# Tuning a nanobody against ribosomal protein bS6

Target, bacterial small ribosomal subunit protein bS6: MTKRRKKLKNYEVLTVFKASLDADEIDKNLSKIEENVNKFEGKIVKVEKIGRKKLAYDIQKFSDGYFVNQIVALPAEKVKEFRRMLKLNDNILRIMLLDITEKAAV

Starting nanobody: QVQLVESGGGLVQAGGTLKLSCAASGSITNFDERAWYRQAPGKQRELVASIDADGSPLYADSVKGRFTISKDNAENTLYLRMNSLKPEDTAVYYCKAVRERSGGNLNYWGQGTQVTVSS

In silico complex, binder last:
Amino acid sequence: MTKRRKKLKNYEVLTVFKASLDADEIDKNLSKIEENVNKFEGKIVKVEKIGRKKLAYDIQKFSDGYFVNQIVALPAEKVKEFRRMLKLNDNILRIMLLDITEKAAV
Amino acid sequence: QVQLVESGGGLVQAGGTLKLSCAASGSITNFDERAWYRQAPGKQRELVASIDADGSPLYADSVKGRFTISKDNAENTLYLRMNSLKPEDTAVYYCKAVRERSGGNLNYWGQGTQVTVSS
């Protein structure tokens, strides 16, 4: 008996973490994100640690942030819940999330 | 600018009930998340519960079934009713309001209220 899988959409997710986090703290946060993505029946497709960069303007009194870009496959109906989880993470200053499913159909 | 002020903390015996309130100095009705966090001594601050603009609650596993988050938009107030309190719930409880903007999240924090649960 074969269960149907939910259709996944691909999202590009740029997270800007507080610059005060060390490498171990960044990794712990990325592991929590992956755990939640798995709970939402999605998967992490790619992780790129861009690194520390100056912000164009201060966010929460930080002038720098640690940038991580990820490609995340999620069911479309779980994206709101995923975004809530990121917004409630006190270590994240900014979230940029874009549906890129159509980019793969070049 | 919005100011948040918590109240309702105190000392209570295990198994008891408390209701925390968070009063806002301005409208937070359209904020994306309104939340309670807590910080026990020597621990990192952790999310306890949040309610979004649609009124959908979210709870930490450790408090599900015991705590209830609610809001009163007319009074600009966020509540946390805590039932079946345990000594592990001892912490400073903070109110937080989050507004997502294209330029980054705006976070407003209260000063905290102490909750102490005795065995």
């Amino acid at each position: 008996m074969t269960k149907r899988r939910k259709k996944l959409k691909n999202y590009e997710v740029l997270t800007v973490f507080k610059a005060s986090l060390d490498a171990d703290e960044i990794d712990k946060n990325l592991s929590k994100i992956e755990e939640n993505v798995n709970k939402f029946e999605g998967k992490i497709v790619k992780v790129e640690k861009i690194g520390r960069k100056k912000l164009a303007y201060d966010i929460q009194k930080f002038s720098d942030g640690y940038f991580v870009n990820q490609i995340v496959a999620l069911p479309a109906e779980k994206v709101k819940e995923f975004r809530r989880m990121l917004k409630l993470n006190d270590n994240i200053l900014r979230i940029m999330l874009l549906d890129i499913t159509e980019k793969a159909a070049v | 600018q919005v100011q948040l002020v918590e109240s309702g903390g105190g000392l209570v015996q295990a198994g008891g009930t408390l209701k925390l309130s968070c009063a806002a100095s301005g409208s937070i009705t359209n904020f994306d998340e309104r939340a309670w966090y807590r910080q026990a001594p020597g621990k990192q601050r952790e999310l306890v519960a949040s309610i979004d603009a649609d009124g959908s609650p979210l709870y930490a596993d450790s408090v599900k079934g015991r705590f209830t988050i609610s809001k009163d938009n007319a009074e600009n107030t966020l509540y946390l009713r805590m039932n079946s309190l345990k000594p592990e719930d001892t912490a400073v409880y903070y109110c937080k309001a989050v507004r997502e903007r294209s330029g980054g999240n705006l976070n407003y924090w209260g000063q905290g209220t102490q909750v102490t649960v005795s065995s």

The site spans a target helix (K80, R83, R84, L86, K87, L88), a strand (L93, R94, I95) and loops (Y57, I59, Q60, N89, D90, I92). Numbering is sequential along each chain, and CDR1 to CDR3 are the nanobody's binding loops. All structures and binding changes here are computed, not measured. Each step alters the running best, initially the starting nanobody.

## Step 1: T to S at position 29, G to A at position 104

Problem: Which direction does predicted affinity move with these changes?

Solution: Upward, and both are kept. In CDR3, A104 rests against target I59, which glycine only grazed, and binder G103 gains a backbone hydrogen bond with target I95. CDR1 position 29 makes no steady contact either way, so the added methyl is the likelier cause.

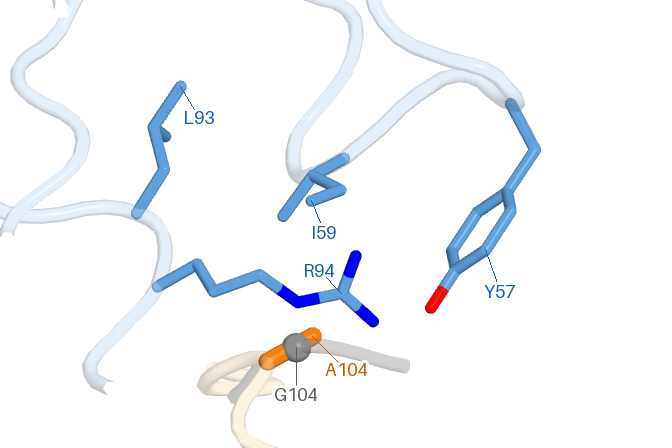
G to A at position 104 near target Y57, I59, L93 and R94, with the old side chain gray, the new orange and the target blue. Throughout, dashed lines are the polar contacts of just the one model drawn; the discussion ignores those that don't recur across predictions.

## Step 2: S to R at position 56, G to D at position 103

Problem: Does this pair bring about stronger predicted binding than the running best?

Solution: No, it weakens, and neither is kept. R56 in CDR2 brings positive charge near target K80, probably repelling it. Binder position 103 trades its backbone bond with target I95 for one to R94, and three salt bridges vanish elsewhere.

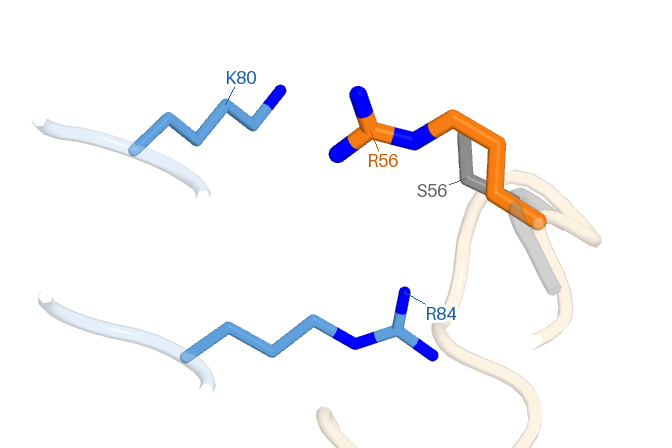
S to R at position 56, with target K80 and R84.

## Step 3: S to D at position 50, E to L at position 100

Problem: I'm deciding whether to order this variant. Is it predicted to bind better or worse?

Solution: Far worse, with no reliable pose, so it is dropped. Binder S50 (CDR2) lay against target L88, a greasy neighbor for aspartate. Leucine cannot replace the salt bridge from binder E100 (CDR3) to target K87. Either could be responsible.

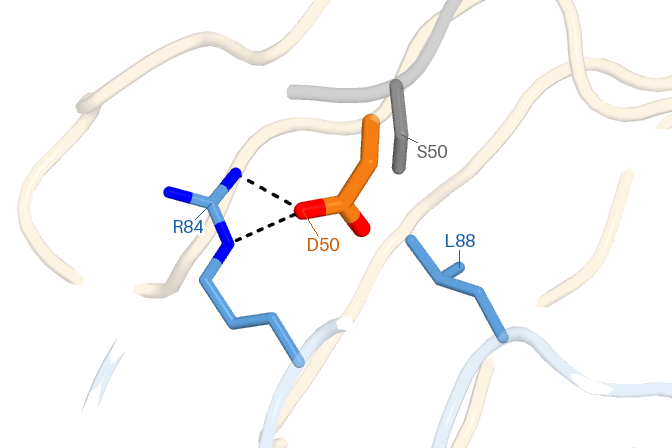
S to D at position 50, with target R84 and L88.

## Step 4: S to E at position 56, N to H at position 107

Problem: How does this pair look for binding?

Solution: Promising: predicted binding improves, and both carry forward. Binder E56 adds a salt bridge to target K80. In CDR3, N107 reached only target Q60, whereas H107 also hydrogen-bonds to the backbone of target K87 and N89 and leans on L88 and D90.

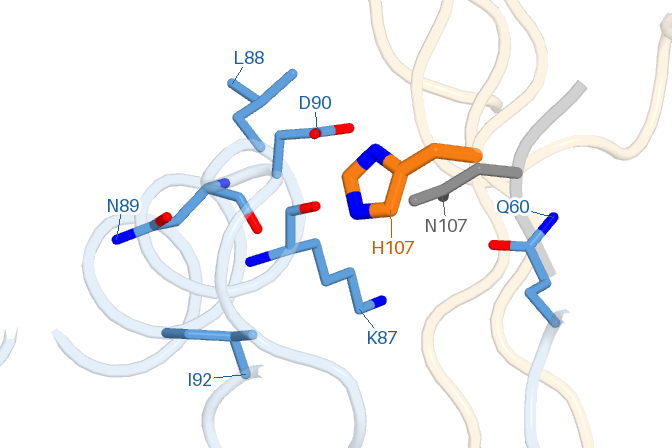
N to H at position 107, with target Q60, K87, L88, N89 and D90.

## Step 5: E to W at position 56, V to E at position 98

Problem: Could you advise whether these changes weaken or strengthen the predicted grip?

Solution: They weaken it greatly, leaving no trustworthy pose, and are discarded. Bulky W56 cannot form a salt bridge with target K80, while E98 in CDR3 replaces a valine that lay against target K87.

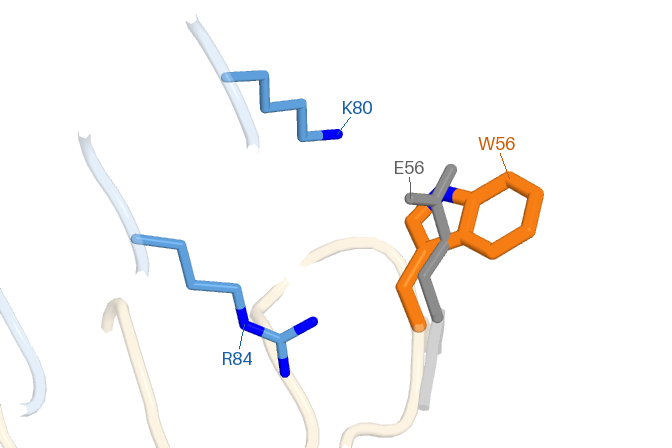
E to W at position 56, with target K80 and R84.

## Step 6: E to S at position 56

Problem: Which way does predicted affinity move with this reversal?

Solution: It stays about level, so E56 remains. Serine loses the bridge to target K80 but keeps the backbone bond to target R84. The bridge seems dispensable, pointing to H107 as the source of step 4's gain.

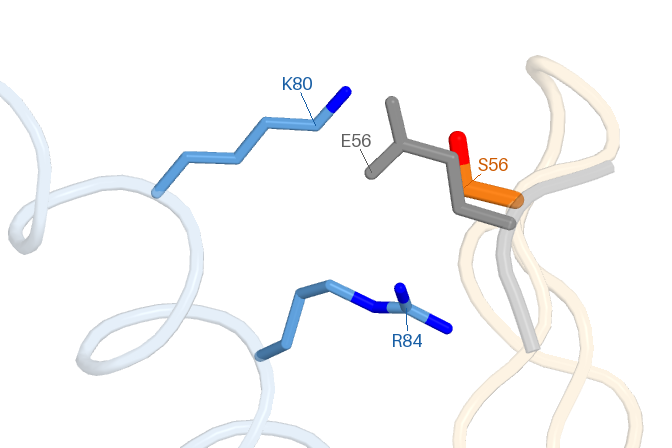
E to S at position 56, with target K80 and R84.

## Step 7: S to T at position 102, G to R at position 103

Problem: Do these CDR3 changes bring stronger predicted binding?

Solution: No, it weakens, and both are dropped. Binder T102 loses serine's backbone bond to target R94. Binder R103 loses the bond with target I95 and sits against the like-charged R94.

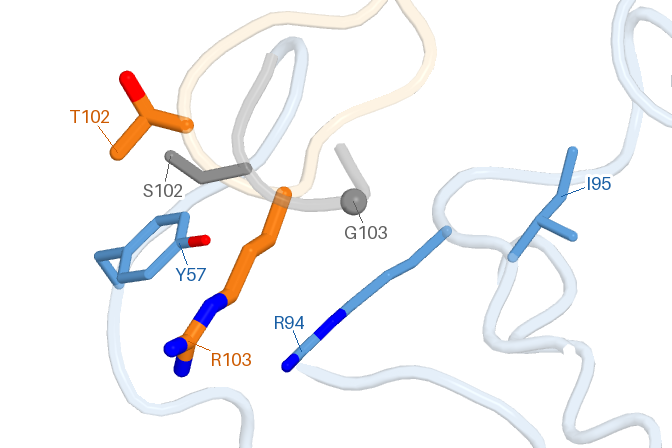
G to R at position 103 and S to T at position 102, with target Y57, R94 and I95.

## Step 8: D to L at position 52, Y to L at position 108

Problem: Before I order this variant, is it expected to bind better or worse?

Solution: Much worse, with no dependable pose, so it is set aside. Binder D52 in CDR2 formed salt bridges with both target K80 and R84, which leucine cannot do. Binder Y108 only brushed target Q60, making the lost charge the main suspect.

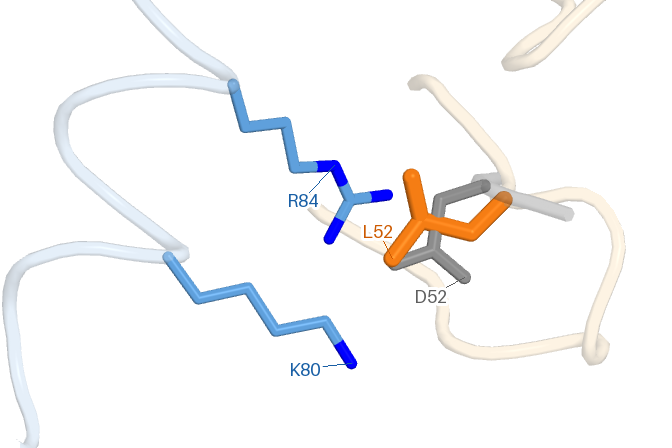
D to L at position 52, with target K80 and R84.

## Step 9: V to E at position 98

Problem: How does this change look on its own?

Solution: Poor: predicted binding deteriorates, and valine stays. E98 gains a salt bridge to target K87, but binder G103 loses its bond with target I95, and binder H107 loses contact with K87 and L88. The new charge pair apparently unsettles CDR3. Step 5's larger fall suggests W56 also hurt.

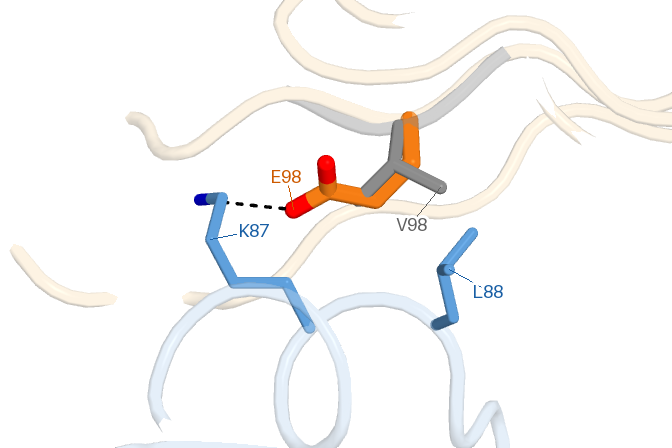
V to E at position 98, with target K87 and L88.

## Step 10: N to L at position 105

Problem: Does this CDR3 change weaken or strengthen the modelled grip?

Solution: It strengthens it, and is kept. Asparagine hydrogen-bonded to the backbone of target K87 and I92. Leucine gives up those bonds but nestles against K87, I92 and L93, retaining the backbone bond with L93. Burying nonpolar surface here seems to pay, and binder K96 also regains its bridge to target D90.

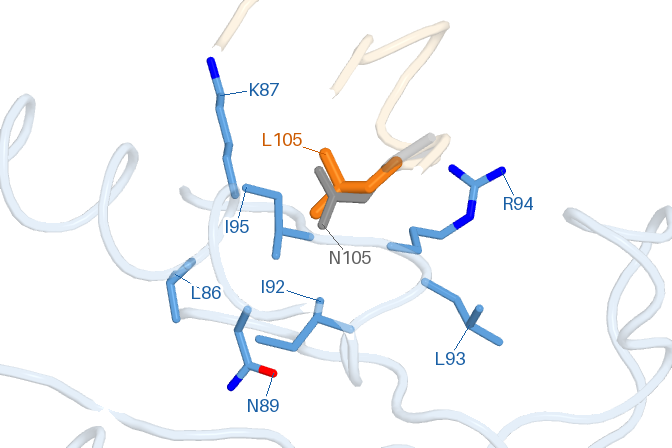
N to L at position 105, with target K87, I92 and L93.

## Step 11: S to G at position 102, L to R at position 105

Problem: Where does predicted affinity go with this pair?

Solution: Sharply downward, so neither stays. Binder G102 loses the bond to target R94. Binder R105 hydrogen-bonds to the backbone of target K87 and I92 but lets go of L93, and its charge probably suits this partly greasy patch poorly.

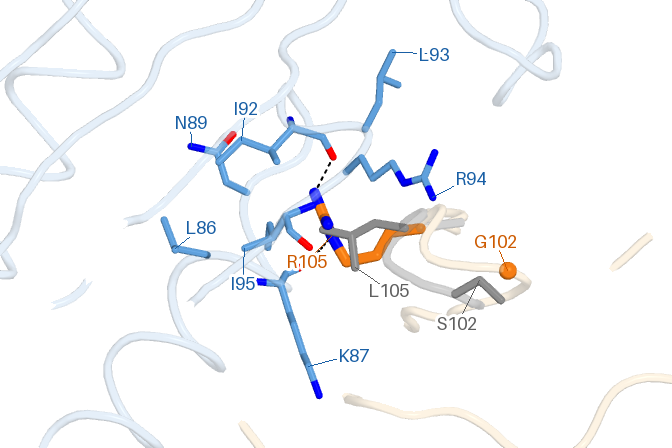
L to R at position 105 and S to G at position 102, with target K87, I92, L93 and R94.

## Step 12: D to Y at position 52, L to I at position 105

Problem: Does this pair yield stronger predicted binding?

Solution: No, it is far weaker and is discarded. Binder Y52 touches target K80 and R84 but loses both salt bridges. Binder I105 keeps its hold on target L93, shifting from I92 toward R94 and I95. The lost bridges look costlier, though isoleucine is never tested alone.

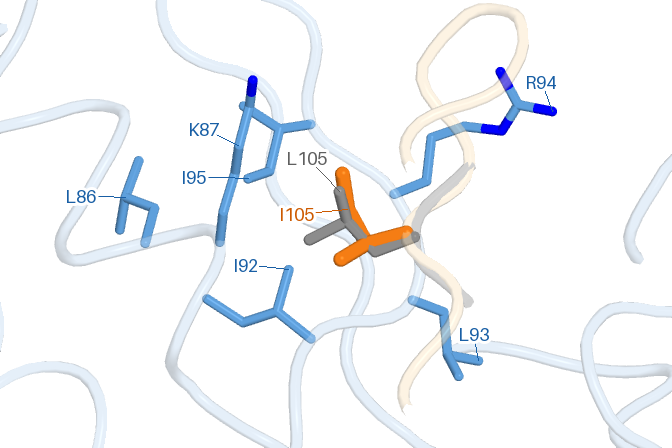
L to I at position 105, with target K87, I92, L93, R94 and I95.

## Step 13: S to D at position 102

Problem: I might order this variant. Is predicted binding better or worse?

Solution: About the same, so serine stays. Binder D102 keeps the backbone bond to target R94, and its charge finds no salt bridge.

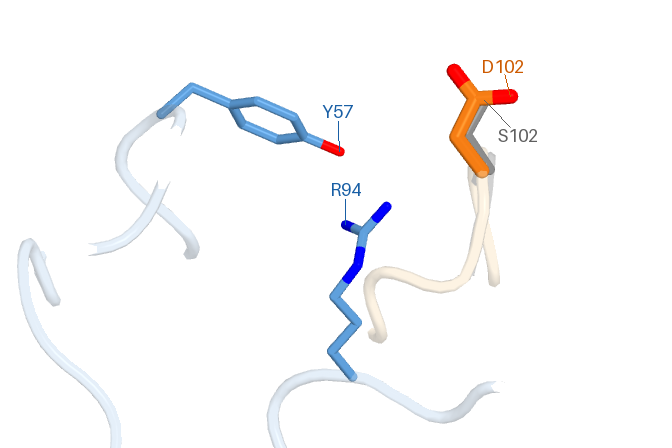
S to D at position 102, with target Y57 and R94.

## Step 14: D to V at position 52, Y to V at position 108

Problem: How do these two valines look for binding?

Solution: Very poor in the prediction, and both are dropped. Binder V52 touches target R84 but bridges neither it nor K80. Binder V108 makes no lasting contact, and its neighbors L106 and H107 lose their contacts with target Q60.

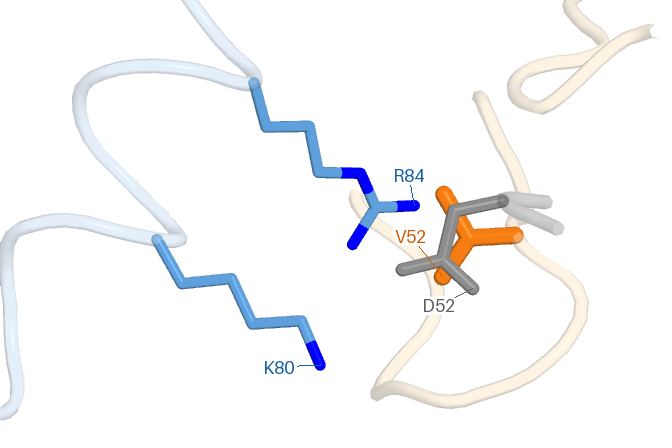
D to V at position 52, with target K80 and R84.

## Step 15: K to P at position 96, G to Y at position 103

Problem: Could you tell me what these CDR3 changes do to the predicted grip?

Solution: They weaken it severely, no convincing pose emerges, and neither is kept. Proline cannot reproduce binder K96's bridge to target D90 or its bond to the L88 backbone. Tyrosine adds bulk where glycine paired with target I95.

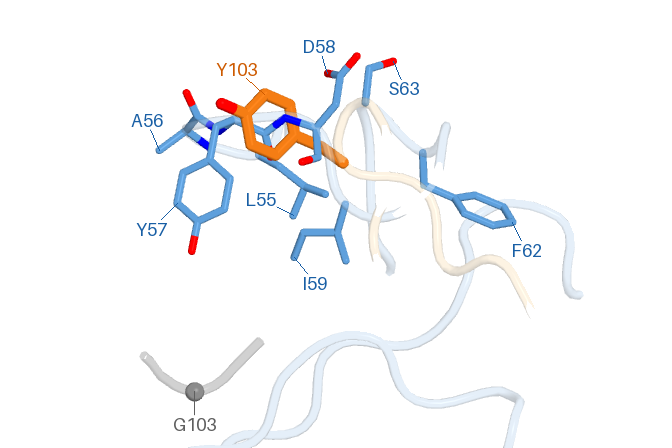
G to Y at position 103, laid onto the earlier design's pose, with target Y57, D58 and I59.

## Step 16: D to Y at position 52, V to Q at position 98

Problem: Which direction does computed affinity take here?

Solution: Steeply downward, so the running best stands. Binder Q98 touches target K87 as valine did, but Y52 again forfeits both salt bridges. Binder links to target D90 and I95 also disappear.

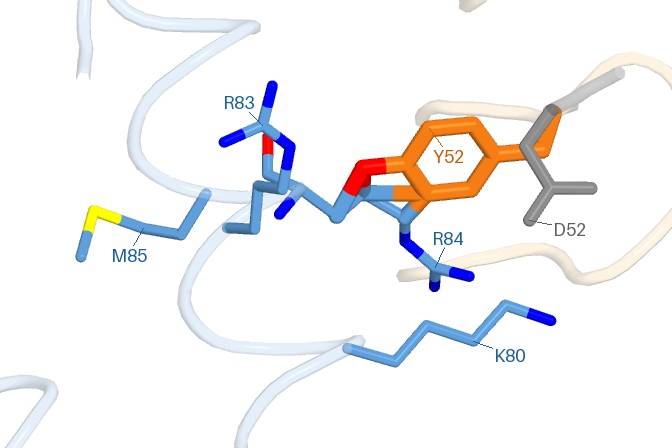
D to Y at position 52, with target K80, R83 and R84.

## Step 17: E to S at position 56, A to P at position 104

Problem: Do these changes produce stronger predicted binding?

Solution: No, it weakens, and both are dropped. Binder P104 touches target Y57 as well as I59, but neighboring G103 loses its bond with target I95. Since S56 made little difference earlier, proline's rigid backbone is the likelier cause.

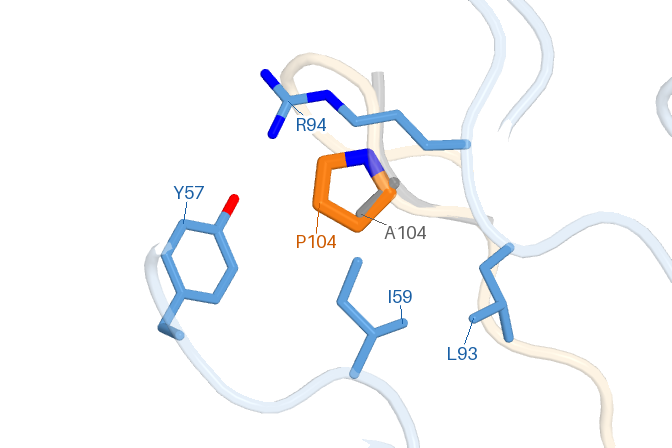
A to P at position 104, with target Y57, I59, L93 and R94.

## Step 18: V to W at position 98, G to Y at position 103

Problem: If I order this variant, should I expect better or worse binding?

Solution: Far worse by prediction, and it is not kept. Binder Y103 preserves the bond with target I95 and touches M96, while W98 reaches target L88 and the K87 backbone. However, binder Y37 and S50 lose L88, and D32 loses its bridge to K87. The added bulk may displace these contacts.

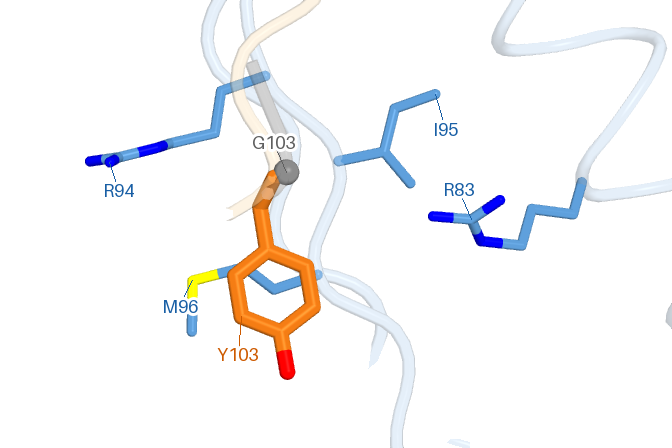
G to Y at position 103, with target R83, R94, I95 and M96.

## What this target wants

The best design comes from step 10, with a confidently modelled interface and far better predicted binding than the start. It carries S29, E56, A104, L105 and H107.

Final nanobody: QVQLVESGGGLVQAGGTLKLSCAASGSISNFDERAWYRQAPGKQRELVASIDADGEPLYADSVKGRFTISKDNAENTLYLRMNSLKPEDTAVYYCKAVRERSGALLHYWGQGTQVTVSS

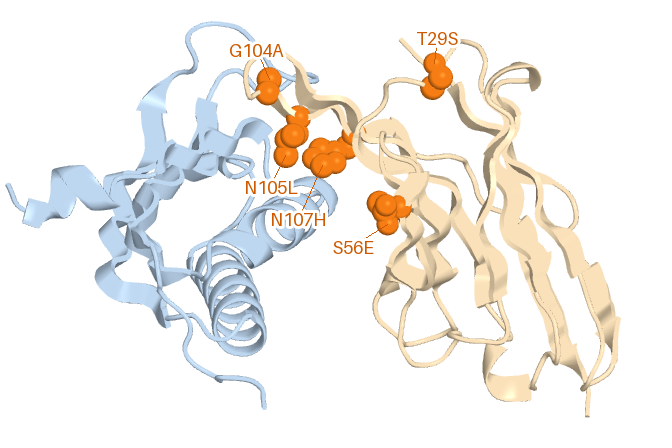
The final complex, with the target pale blue, the binder pale orange and side chains differing from the start as orange spheres.

The predictions favor acidic side chains facing the target's basic helix: binder D32, E33, D52, D54 and E100 pair with K80, R83, R84 and K87. Every variant lacking D52 fares far worse, though each has a second change. Extra acid is no general remedy, doing little at binder positions 56 and 102 and harm at 98.

In CDR3, they favor valine at 98, glycine at 103 pairing with target I95, alanine at 104 against I59, and leucine at 105 against K87, I92 and L93. Binder H107 and K96 supply polar contacts around target D90, while Y37 and S50 hold L88.

The predictions argue against arginine near target K80 or R94, bulky rings at binder positions 56, 98 and 103, and proline at 96 or 104, although these were all tested in pairs.